# Reading an antibody interface on RuvA

The starting design is an antibody Fv whose heavy and light chains both rest on RuvA, a subunit of the Holliday junction branch migration complex, here from a Marinimicrobia bacterium.

Target sequence: MIESIKGILNKKDPTLAIIDVGGIRLGVNITLSTYEKLGDIDASIELLTYLNVREDIMELYGFFDSSERYLFKQLTSVNGIGPKSALNILSGTSPNSFKKNIINGDIGSLTSIPGIGTKTAKRIIIELKDKFIDGGETVDLGFQLDSNEKDTIDDVVKVLLSLGYNRNLIDKAVSKIATKEVLKDDLENIIKMTLKKL

Starting design: VH: QVQLQQSGAELVKPGASVKLSCKASGYTFTSGVMQWVKQRPGQGLEWIGEINTDNGEENYNQKFKGKATLTVDTSSSTAYMQLSSLTSEDSAVYYCANLGGVKLYWGQGTTLTVSS VL: DVVMTQTPLSLPVSLGDQASISCRSSQSLVDDDGNNYLHWYLQKPGQSPKLLIYKASNRASGVPDRFSGSGSGTDFTLKISRVEAEDLGVYFCSQNYVRPLTFGGGTKLEIK

Here is the predicted structure of the unmutated complex.
């Protein structure tokens, strides 16, 4: 409903920002990570948002980037995790560590996040693990990949991303050169072959 | 301004139970986690556990399982800790704390004395 | 459990001296994004702990510039560049990376 808001930062604290939008002062619930990226009071700011509408409550949630908002939406999709709990969870961890612990099924590490007990950790893993694995970037090569071949492709993509190439161009280049035989070569050689197709 | 206002000092007999309270103000109570910490003279600080103030889920230090029970009342923005089967080892100052995020706040503490 | 080891246990100083307090954890407190979940508190006599430094190196609001925190992973240091009388008390490090939360044993800062 509301994609983002842009206005003047009127007040801030680690859980709430007040943003003045044309004379309307909106209270926006935020994460610690978003708080740390807010500018000074009276600066212009734009936050990506999520509007929670209930029978007797209208609450606005704000995020500095789309990655944080996506993770928030995924957390709120888990039965028993409301928007305020999701915000608290995101304030007590980091995005990469959190995703890794979910993918690995690491209950112990998840329960170390404030507000996550064993029941919630298990539910998070059951409901989100496959979404984060399936949402991972994969190249369609037209043949089945074993785990070693997937790791090799992931390493090639990672190196080329670090060199500044566009992901879409990388995927196209990999699809032109990757065969079962090529994927058995040394990583350096596969990267060189892929670079020739960029 | 965030405030955590704890209940007053308690003097209780061994074997009894006591329920300590912690009233929060200055923030949305259900957006946080309430934690409890024990401090005995010369013993330093021990984390007792925490309770999610939104969904009521508890997480205890194994040392305090069976000793402490954490609850919340969202309508009054109050967290509670019940200590059972009290002994002289339970005589301490008990703090509630909001130890999430950059605003790490502590209550003023409640002194519990278990008379011998 | 993560063991937090503070040294020294007692630190007598003269007013105006530099003070340095060490905290060592039995495992790394740094996450994949580089955050260190190590915090420093001061507890003055008869008071609750007050936050000085969060995430190893960030001063809490209202904390004087003479306080600084450093370190990463397992080894952390709190420094007071010029000790004042109001700095007396017990200093604790704490970690909130792994449950249960654990605290250092404390360092009593006292005037000679």
């Amino acid at each position: 409903m509301i994609e983002s808001i842009k206005g003047i930062l009127n007040k801030k604290d680690p859980t709430l920002a007040i943003i003045d939008v044309g004379g309307i002062r909106l209270g926006v619930n935020i994460t610690l990570s978003t708080y740390e990226k807010l500018g000074d009071i009276d600066a212009s700011i734009e936050l990506l948002t999520y509007l929670n509408v209930r029978e007797d409550i209208m609450e606005l949630y704000g995020f500095f980037d789309s990655s944080e908002r996506y993770l928030f939406k995924q957390l709120t999709s888990v039965n028993g995790i409301g928007p305020k709990s999701a915000l608290n969870i995101l304030s007590g961890t980091s995005p990469n560590s959190f995703k890794k612990n979910i993918i690995n099924g690491d209950i112990g590490s998840l329960t170390s996040i404030p507000g996550i007990g064993t029941k919630t950790a298990k539910r998070i893993i059951i409901e989100l693990k496959d979404k984060f694995i399936d949402g991972g970037e994969t190249v369609d090569l037209g043949f089945q990949l074993d785990s070693n071949e997937k790791d090799t492709i992931d390493d090639v993509v990672k190196v080329l991303l670090s060199l500044g190439y566009n992901r879409n161009l990388i995927d196209k280049a990999v699809s032109k050169i990757a065969t079962k035989e090529v994927l058995k070569d040394d990583l350096e050689n596969i990267i060189k072959m892929t670079l020739k197709k960029l | 301004q965030v405030q955590l206002q704890q209940s007053g000092a308690e003097l209780v007999k061994p074997g009894a139970s006591v329920k300590l309270s912690c009233k929060a103000s200055g923030y949305t109570f259900t957006s946080g986690v309430m934690q409890w910490v024990k401090q005995r003279p010369g013993q330093g600080l021990e984390w007792i556990g925490e309770i999610n103030t939104d969904n009521g889920e508890e997480n205890y230090n194994q040392k305090f399982k069976g000793k402490a029970t954490l609850t919340v009342d969202t309508s009054s923005s109050t967290a509670y800790m019940q200590l059972s089967s009290l002994t002289s080892e339970d005589s301490a100052v008990y703090y509630c704390a909001n130890l999430g995020g950059v605003k790490l706040y502590w209550g003023q503490g409640t002194t519990l004395t278990v008379s011998s | 459990d993560v063991v937090m080891t503070q040294t020294p246990l007692s630190l007598p100083v003269s007013l105006g001296d530099q003070a340095s307090i060490s905290c060592r954890s039995s495992q790394s407190l740094v996450d994949d994004d580089g955050n260190n979940y190590l915090h420093w508190y001061l507890q003055k006599p008869g008071q609750s702990p007050k936050l000085l430094i969060y995430k190893a190196s960030n001063r809490a609001s209202g904390v004087p510039d003479r306080f600084s925190g450093s370190g990463s992973g397992t080894d952390f240091t709190l420094k007071i560049s010029r000790v004042e009388a109001e700095d007396l008390g017990v200093y604790f490090c704490s970690q909130n990376y792994v449950r249960p939360l654990t605290f250092g044993g404390g360092t009593k800062l006292e005037i000679k």

All structures and binding effects here are computed by scoring modelled interfaces, and none is measured. Numbering runs sequentially along each chain rather than following an antibody scheme, and binder residues are marked heavy or light.

Heavy N52, D54, E57 and N59, in the second binding loop (CDR2), hydrogen-bond to target S85 and the stretch from T111 to T120. Heavy V102 lies against target P14 and L32. Light D31, D32 and D33 meet target S94, N96 and K100, while light K55 pairs with target E36.

Each candidate is made from, and compared with, the best design so far, called the parent sequence.

## Light-chain tyrosines and heavy CDR3

What does light Y37S do to a CDR1 position that only brushes target G92, T93 and S94?

Prediction: The candidate scores below the parent sequence, and no reliable binding pose emerges. The tyrosine ring may support the surrounding loops in a way that a small serine cannot.

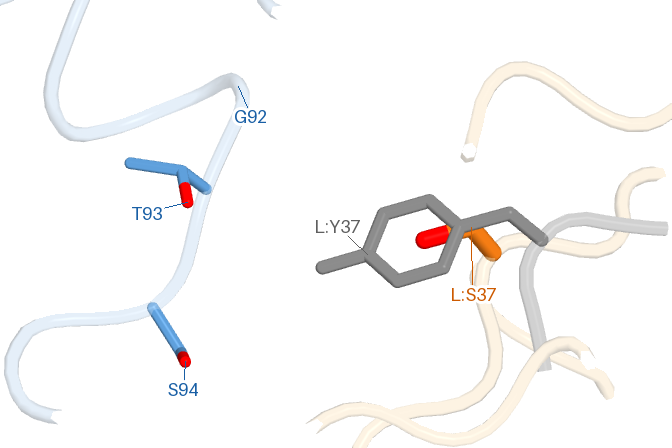
Light Y37S near target G92, T93 and S94, with the old side chain gray, the new one orange and target residues blue, as in all close-ups. Only one of the repeated predictions is pictured each time, with dashes for its possible hydrogen bonds; only those that persist from model to model count as bonds in the text.

Heavy G100, in CDR3, makes no lasting contact with the target. How does G100F fare?

Prediction: The substitution is predicted to improve binding and enters the parent sequence. The ring rests on target T15, and heavy L99 now meets target P114. Added nonpolar contact probably explains the gain.

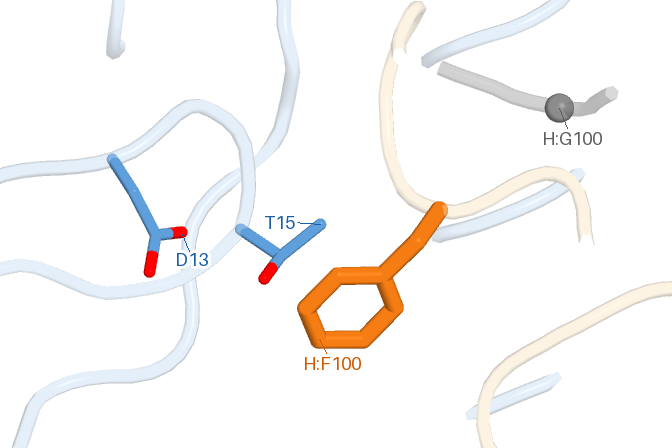
Heavy G100F near target D13 and T15, with the old binder laid onto the new pose.

Light Y97, in CDR3, grazes target S112. What follows from Y97W?

Prediction: The two designs score about level, so tyrosine stays. Tryptophan also only grazes S112, suggesting that the larger ring finds little extra surface to cover.

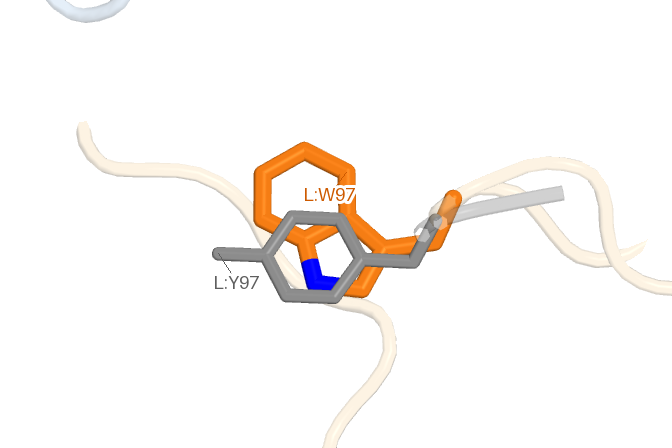
Light Y97W, with no target residue close enough to be drawn.

## Heavy CDR2 and the surrounding loops

Heavy D54 hydrogen-bonds to target S85, heavy E57 bonds to target G117 and T120, and heavy G101 has no stable partner. What about heavy D54S+E57G+G101L?

Prediction: This candidate scores far below the parent sequence and has no dependable pose. Removing both carboxylates plausibly weakens the hydrogen-bond network, although the added leucine could also be responsible.

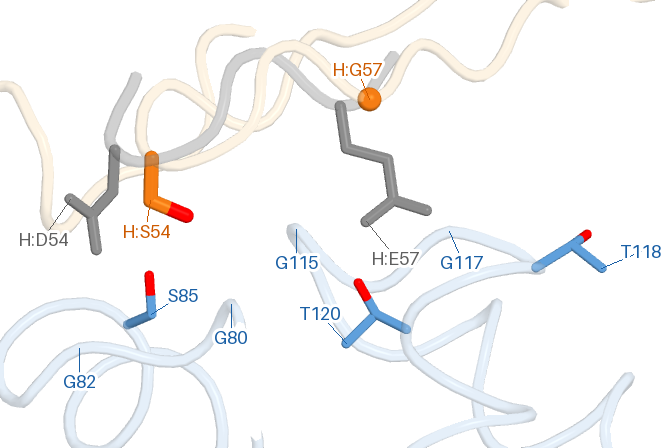
Heavy D54S and E57G near target S85, G117 and T120, with the variant laid onto the earlier design's pose.

Heavy F100 rests on target T15, while heavy N59 and light Y97 skim target T111 and S112, respectively. How does heavy N59S+F100E with light Y97E compare?

Prediction: The combination is predicted to impair binding severely, and its placement is uncertain. Exchanging aromatic rings for charges may be costly where water is excluded, but the individual effects cannot be separated.

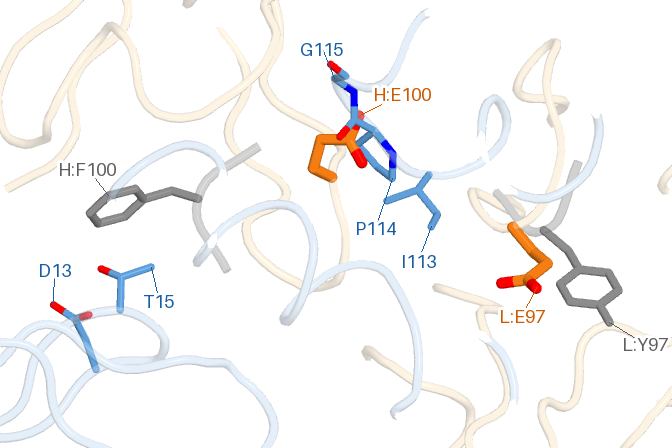
Heavy F100E and light Y97E near target D13, T15 and P114, with the variant laid onto the earlier design's pose.

Heavy D54 bonds to target S85, and light N58, in CDR2, has no consistent contact. What comes of heavy D54E with light N58K?

Prediction: The pair scores above the parent sequence, and both are carried forward. Heavy E54 keeps the S85 bond and also lies against target G82, while light K58 forms a salt bridge with target E36. Longer reach and complementary charge may each contribute.

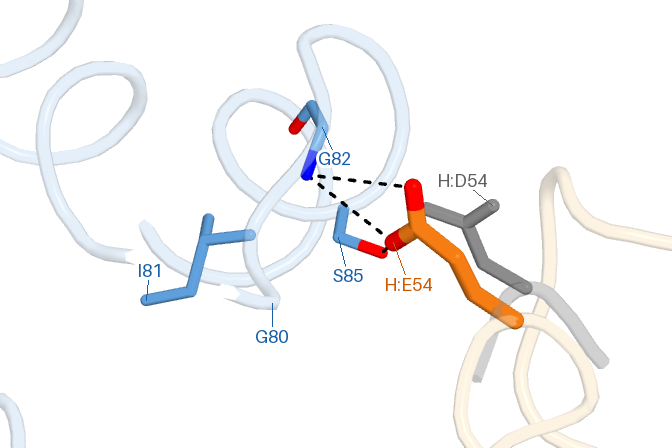
Heavy D54E beside target G80, I81, G82 and S85.

Heavy N55 lightly touches target G80 and T120, and light N96 and V98 graze target S112. What is the effect of heavy N55K with light N96W+V98P?

Prediction: Together they are predicted to impair binding. Heavy K55 gains a hydrogen bond to target T120, but the light-chain positions remain peripheral, and heavy S31 loses its backbone bond to target N88. These contacts do not identify a cause.

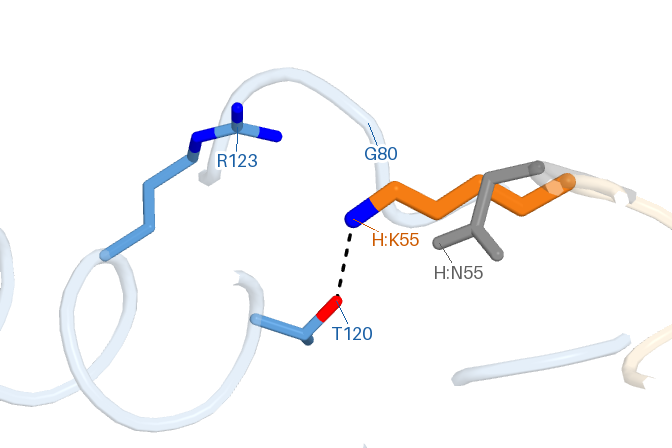
Heavy N55K near target G80, T120 and R123.

Heavy N52 bonds to the backbone of target G115, and heavy L99 sits against target P114. Where does heavy N52E+L99V lead?

Prediction: The candidate falls far below the parent sequence, with no convincing pose. Glutamate cannot donate a hydrogen bond as asparagine does and adds charge to an acidic loop, while valine may be too short to reach the proline. Either could matter.

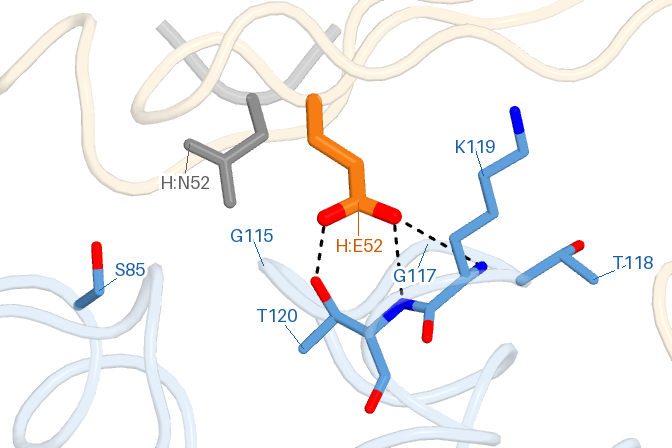
Heavy N52E near target S85, G115, G117 and T120.

## The CDR3 loops and their neighbours

Light V98 makes only glancing contact with target S112. What does V98Q change?

Prediction: Binding is expected to be essentially unchanged, and valine stays. Glutamine makes the same faint contact, so this side chain probably contributes little.

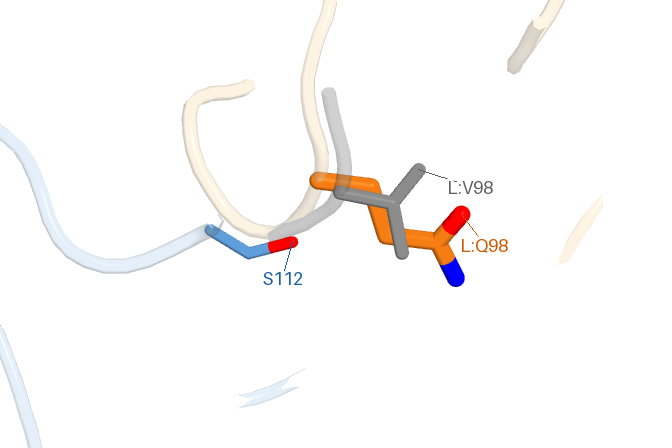
Light V98Q beside target S112.

Heavy N59 skims target T111 and I116, and heavy F100 rests on target T15. Light R99 lies against target S112 and bonds to the backbone of T111 and I113. How does heavy N59R+F100L with light R99G perform?

Prediction: The set is predicted to improve binding and becomes the parent sequence. Heavy R59 bonds to the backbone of target T111, I113 and I116, heavy L100 still meets T15, and light G99 just brushes S112. Light K58 loses its salt bridge.

Arginine suits exposed backbone carbonyls, and the heavy-chain arginine appears to take over that role from the light-chain one. Still, no single substitution can be credited.

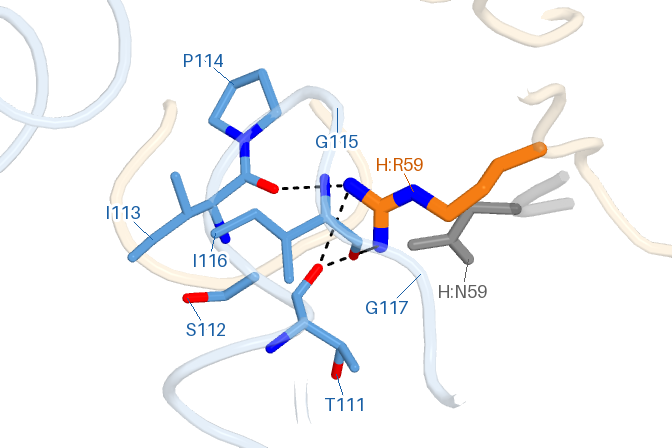
Heavy N59R along the target loop from T111 to G117.

Heavy L100 touches target T15, while heavy K103 lies against target L32 and forms a salt bridge with E36. What happens with heavy L100F+K103I?

Prediction: This candidate scores far above the parent sequence and replaces it. The restored phenylalanine now nestles among target P14, T15, T31, L32, L87, N88 and S91. Heavy I103 has no regular target contact, and heavy L104 meets target P14.

Phenylalanine at this position previously rested only on T15, so its surroundings seem to matter. Removing the lysine may let the ring settle deeper, although K103I is not tested alone.

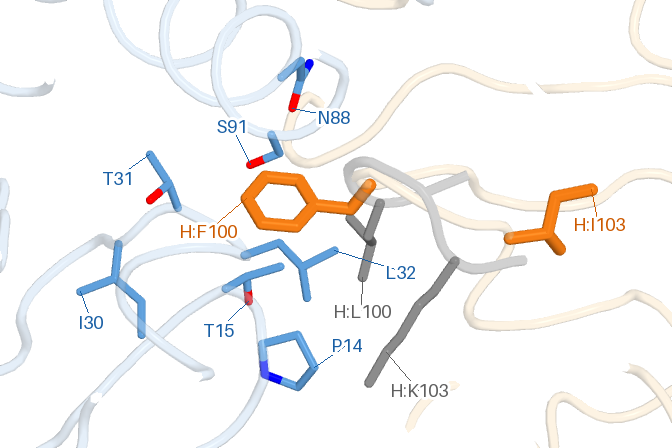
Heavy L100F and K103I near target P14, T15, L32, N88 and S91.

## Light CDR1 and the heavy-chain loops

Heavy N52 bonds to target S85 and G115, light D33 bonds to target S94, N96 and S97, and light K55 pairs with target E36. What results from heavy N52G with light D33V+K55H?

Prediction: The candidate scores below the parent sequence. Heavy G52 loses contact, light V33 only grazes S94, and light H55 offers E36 a hydrogen bond in place of a salt bridge. Light D32 also loses its pairing with target K100. The thinner polar network is a likely cause.

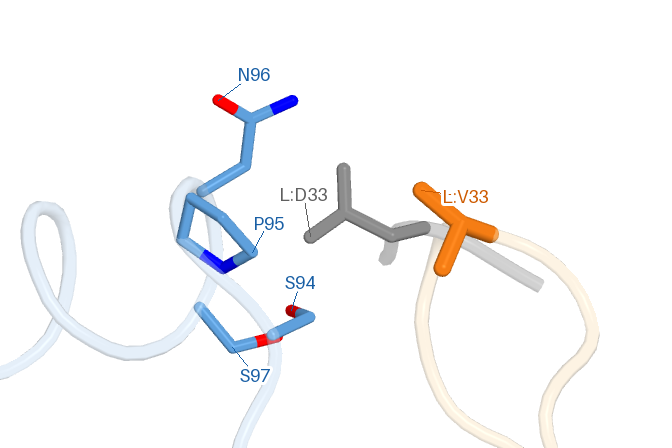
Light D33V beside target S94, P95, N96 and S97.

Heavy T30 lies against target K84 and bonds through its backbone to N88. Light D31 bonds to target S94, and the light G99 backbone to target S112. How does heavy T30H with light D31Y+G99N compare?

Prediction: The substitutions are predicted to impair binding sharply. Heavy H30 barely reaches K84, light Y31 covers S94 and bonds to target S97, and light N99 retains a backbone bond to S112. Heavy E57 and R59 no longer press against target G117, suggesting that the larger residues disturb the overall fit.

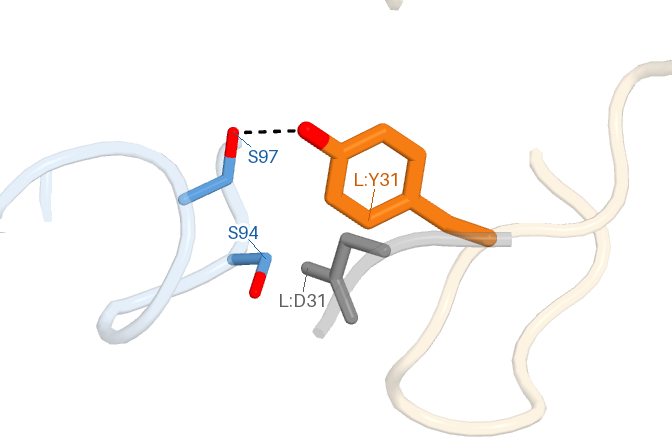
Light D31Y beside target S94 and S97.

Heavy E54 bonds to target G82 and S85, and heavy F100 fills the patch around target P14, L32 and L87. What does heavy E54D+F100L do?

Prediction: The pair scores far below the parent sequence. Heavy D54 keeps the G82 bond but loses those to S85, and heavy L100 retains only target T15. Leucine appeared in an earlier improvement, when phenylalanine also reached only T15. Here it gives up much more surface, which probably matters, though the shorter acid may share the cost.

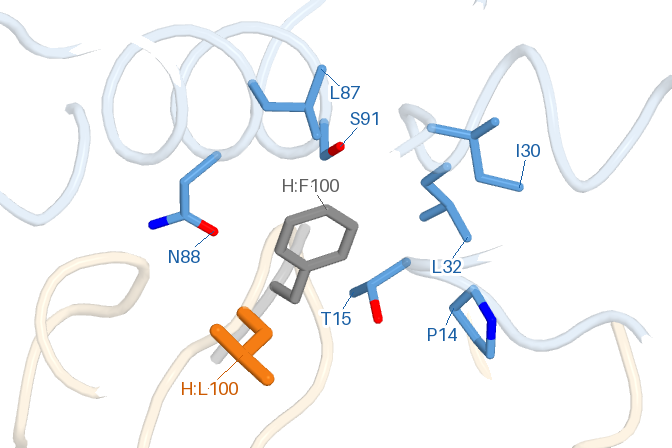
Heavy F100L near target P14, T15, L32, L87 and S91.

Heavy G101 just brushes target L32, S91 and G92. What is the effect of G101R?

Prediction: This substitution is predicted to impair binding greatly. Arginine lies against target T15, L87 and S91 and bonds to target I30 and N88, but heavy F100 loses target P14 and T31. The new side chain seems to compete with the ring for space.

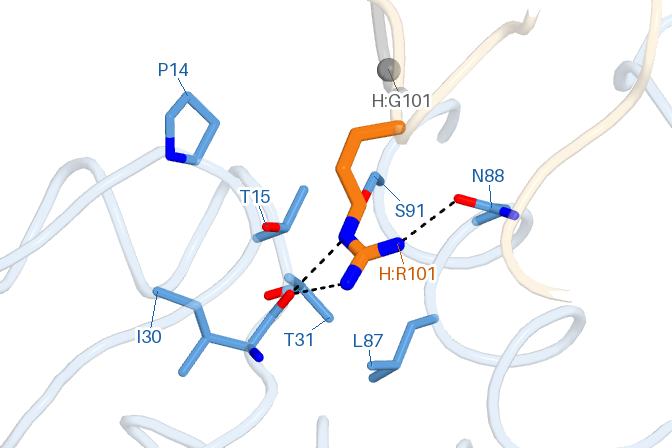
Heavy G101R among target T15, I30, L87, N88 and S91.

At the same lightly touching glycine, how does heavy G101L fare?

Prediction: It scores far below the parent sequence. Leucine also occupies target T15, L87 and S91, while heavy T30, E50 and N52 lose contacts with target K84, P114 and S85, respectively. Since charged and nonpolar replacements both score poorly, glycine's small size or backbone freedom is probably what counts.

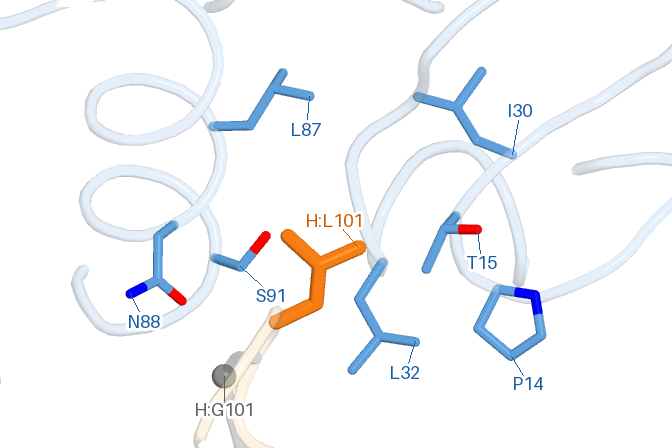
Heavy G101L among target T15, L32, L87, N88 and S91.

Heavy S31 grazes target T15, K84 and N88, and light D33 bonds to target S94, N96 and S97. What follows from heavy S31Y with light D33R?

Prediction: A large loss of binding is predicted. Heavy Y31 lies against target T15, K84 and L87, while heavy F100 loses target P14 and S91. Light R33 rests on target P95 without the aspartate's hydrogen bonds. Crowding and charge reversal are both plausible causes.

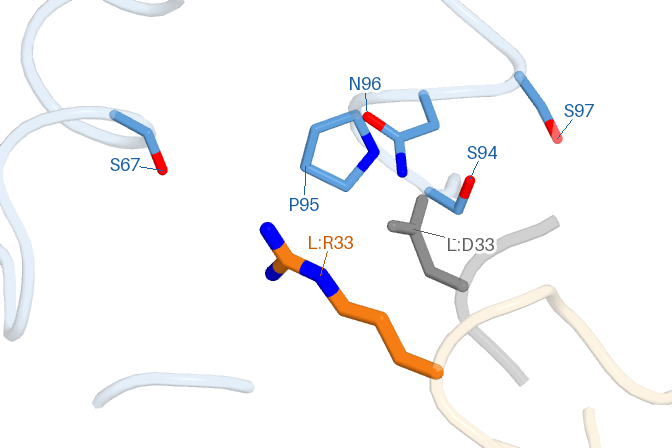
Light D33R near target S94, P95, N96 and S97.

## The assembled interface

The best design is the candidate produced by heavy L100F+K103I. Relative to the start, it carries heavy D54E+N59R+G100F+K103I and light N58K+R99G. It scores far above the starting design, and its modelled interface is confident.

Final design: VH: QVQLQQSGAELVKPGASVKLSCKASGYTFTSGVMQWVKQRPGQGLEWIGEINTENGEERYNQKFKGKATLTVDTSSSTAYMQLSSLTSEDSAVYYCANLFGVILYWGQGTTLTVSS VL: DVVMTQTPLSLPVSLGDQASISCRSSQSLVDDDGNNYLHWYLQKPGQSPKLLIYKASKRASGVPDRFSGSGSGTDFTLKISRVEAEDLGVYFCSQNYVGPLTFGGGTKLEIK

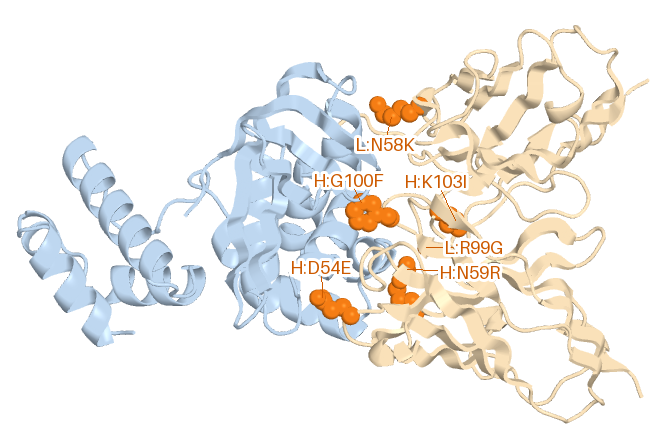
The whole final complex, with the target pale blue, the binder pale orange and side chains that differ from the start as orange spheres.

## What RuvA wants from a binder

The predictions favor an aromatic ring at heavy 100, seated among target P14, T15, L32 and L87, with glycine beside it at heavy 101. Heavy L99 and L104 add nonpolar contact with target P114 and P14, and the best design has an uncharged isoleucine at heavy 103.

Around this patch, they favor polar side chains with suitable reach: heavy N52 and E54 for target S85, heavy E57 for target T120, and heavy R59, accompanied by light G99, for the backbone near target T111. Acidic light D31, D32 and D33 suit the target's S94 to K100 stretch, while light K55 and K58 complement target E36. Most of these preferences come from combined substitutions, so individual contributions remain uncertain.

The predictions argue against bulk at heavy 101, serine in place of light Y37, and combinations that strip either polar network or crowd the phenylalanine. The individual changes at light 97 and 98 make little difference. A side chain's new contacts are best judged alongside those its neighbours lose.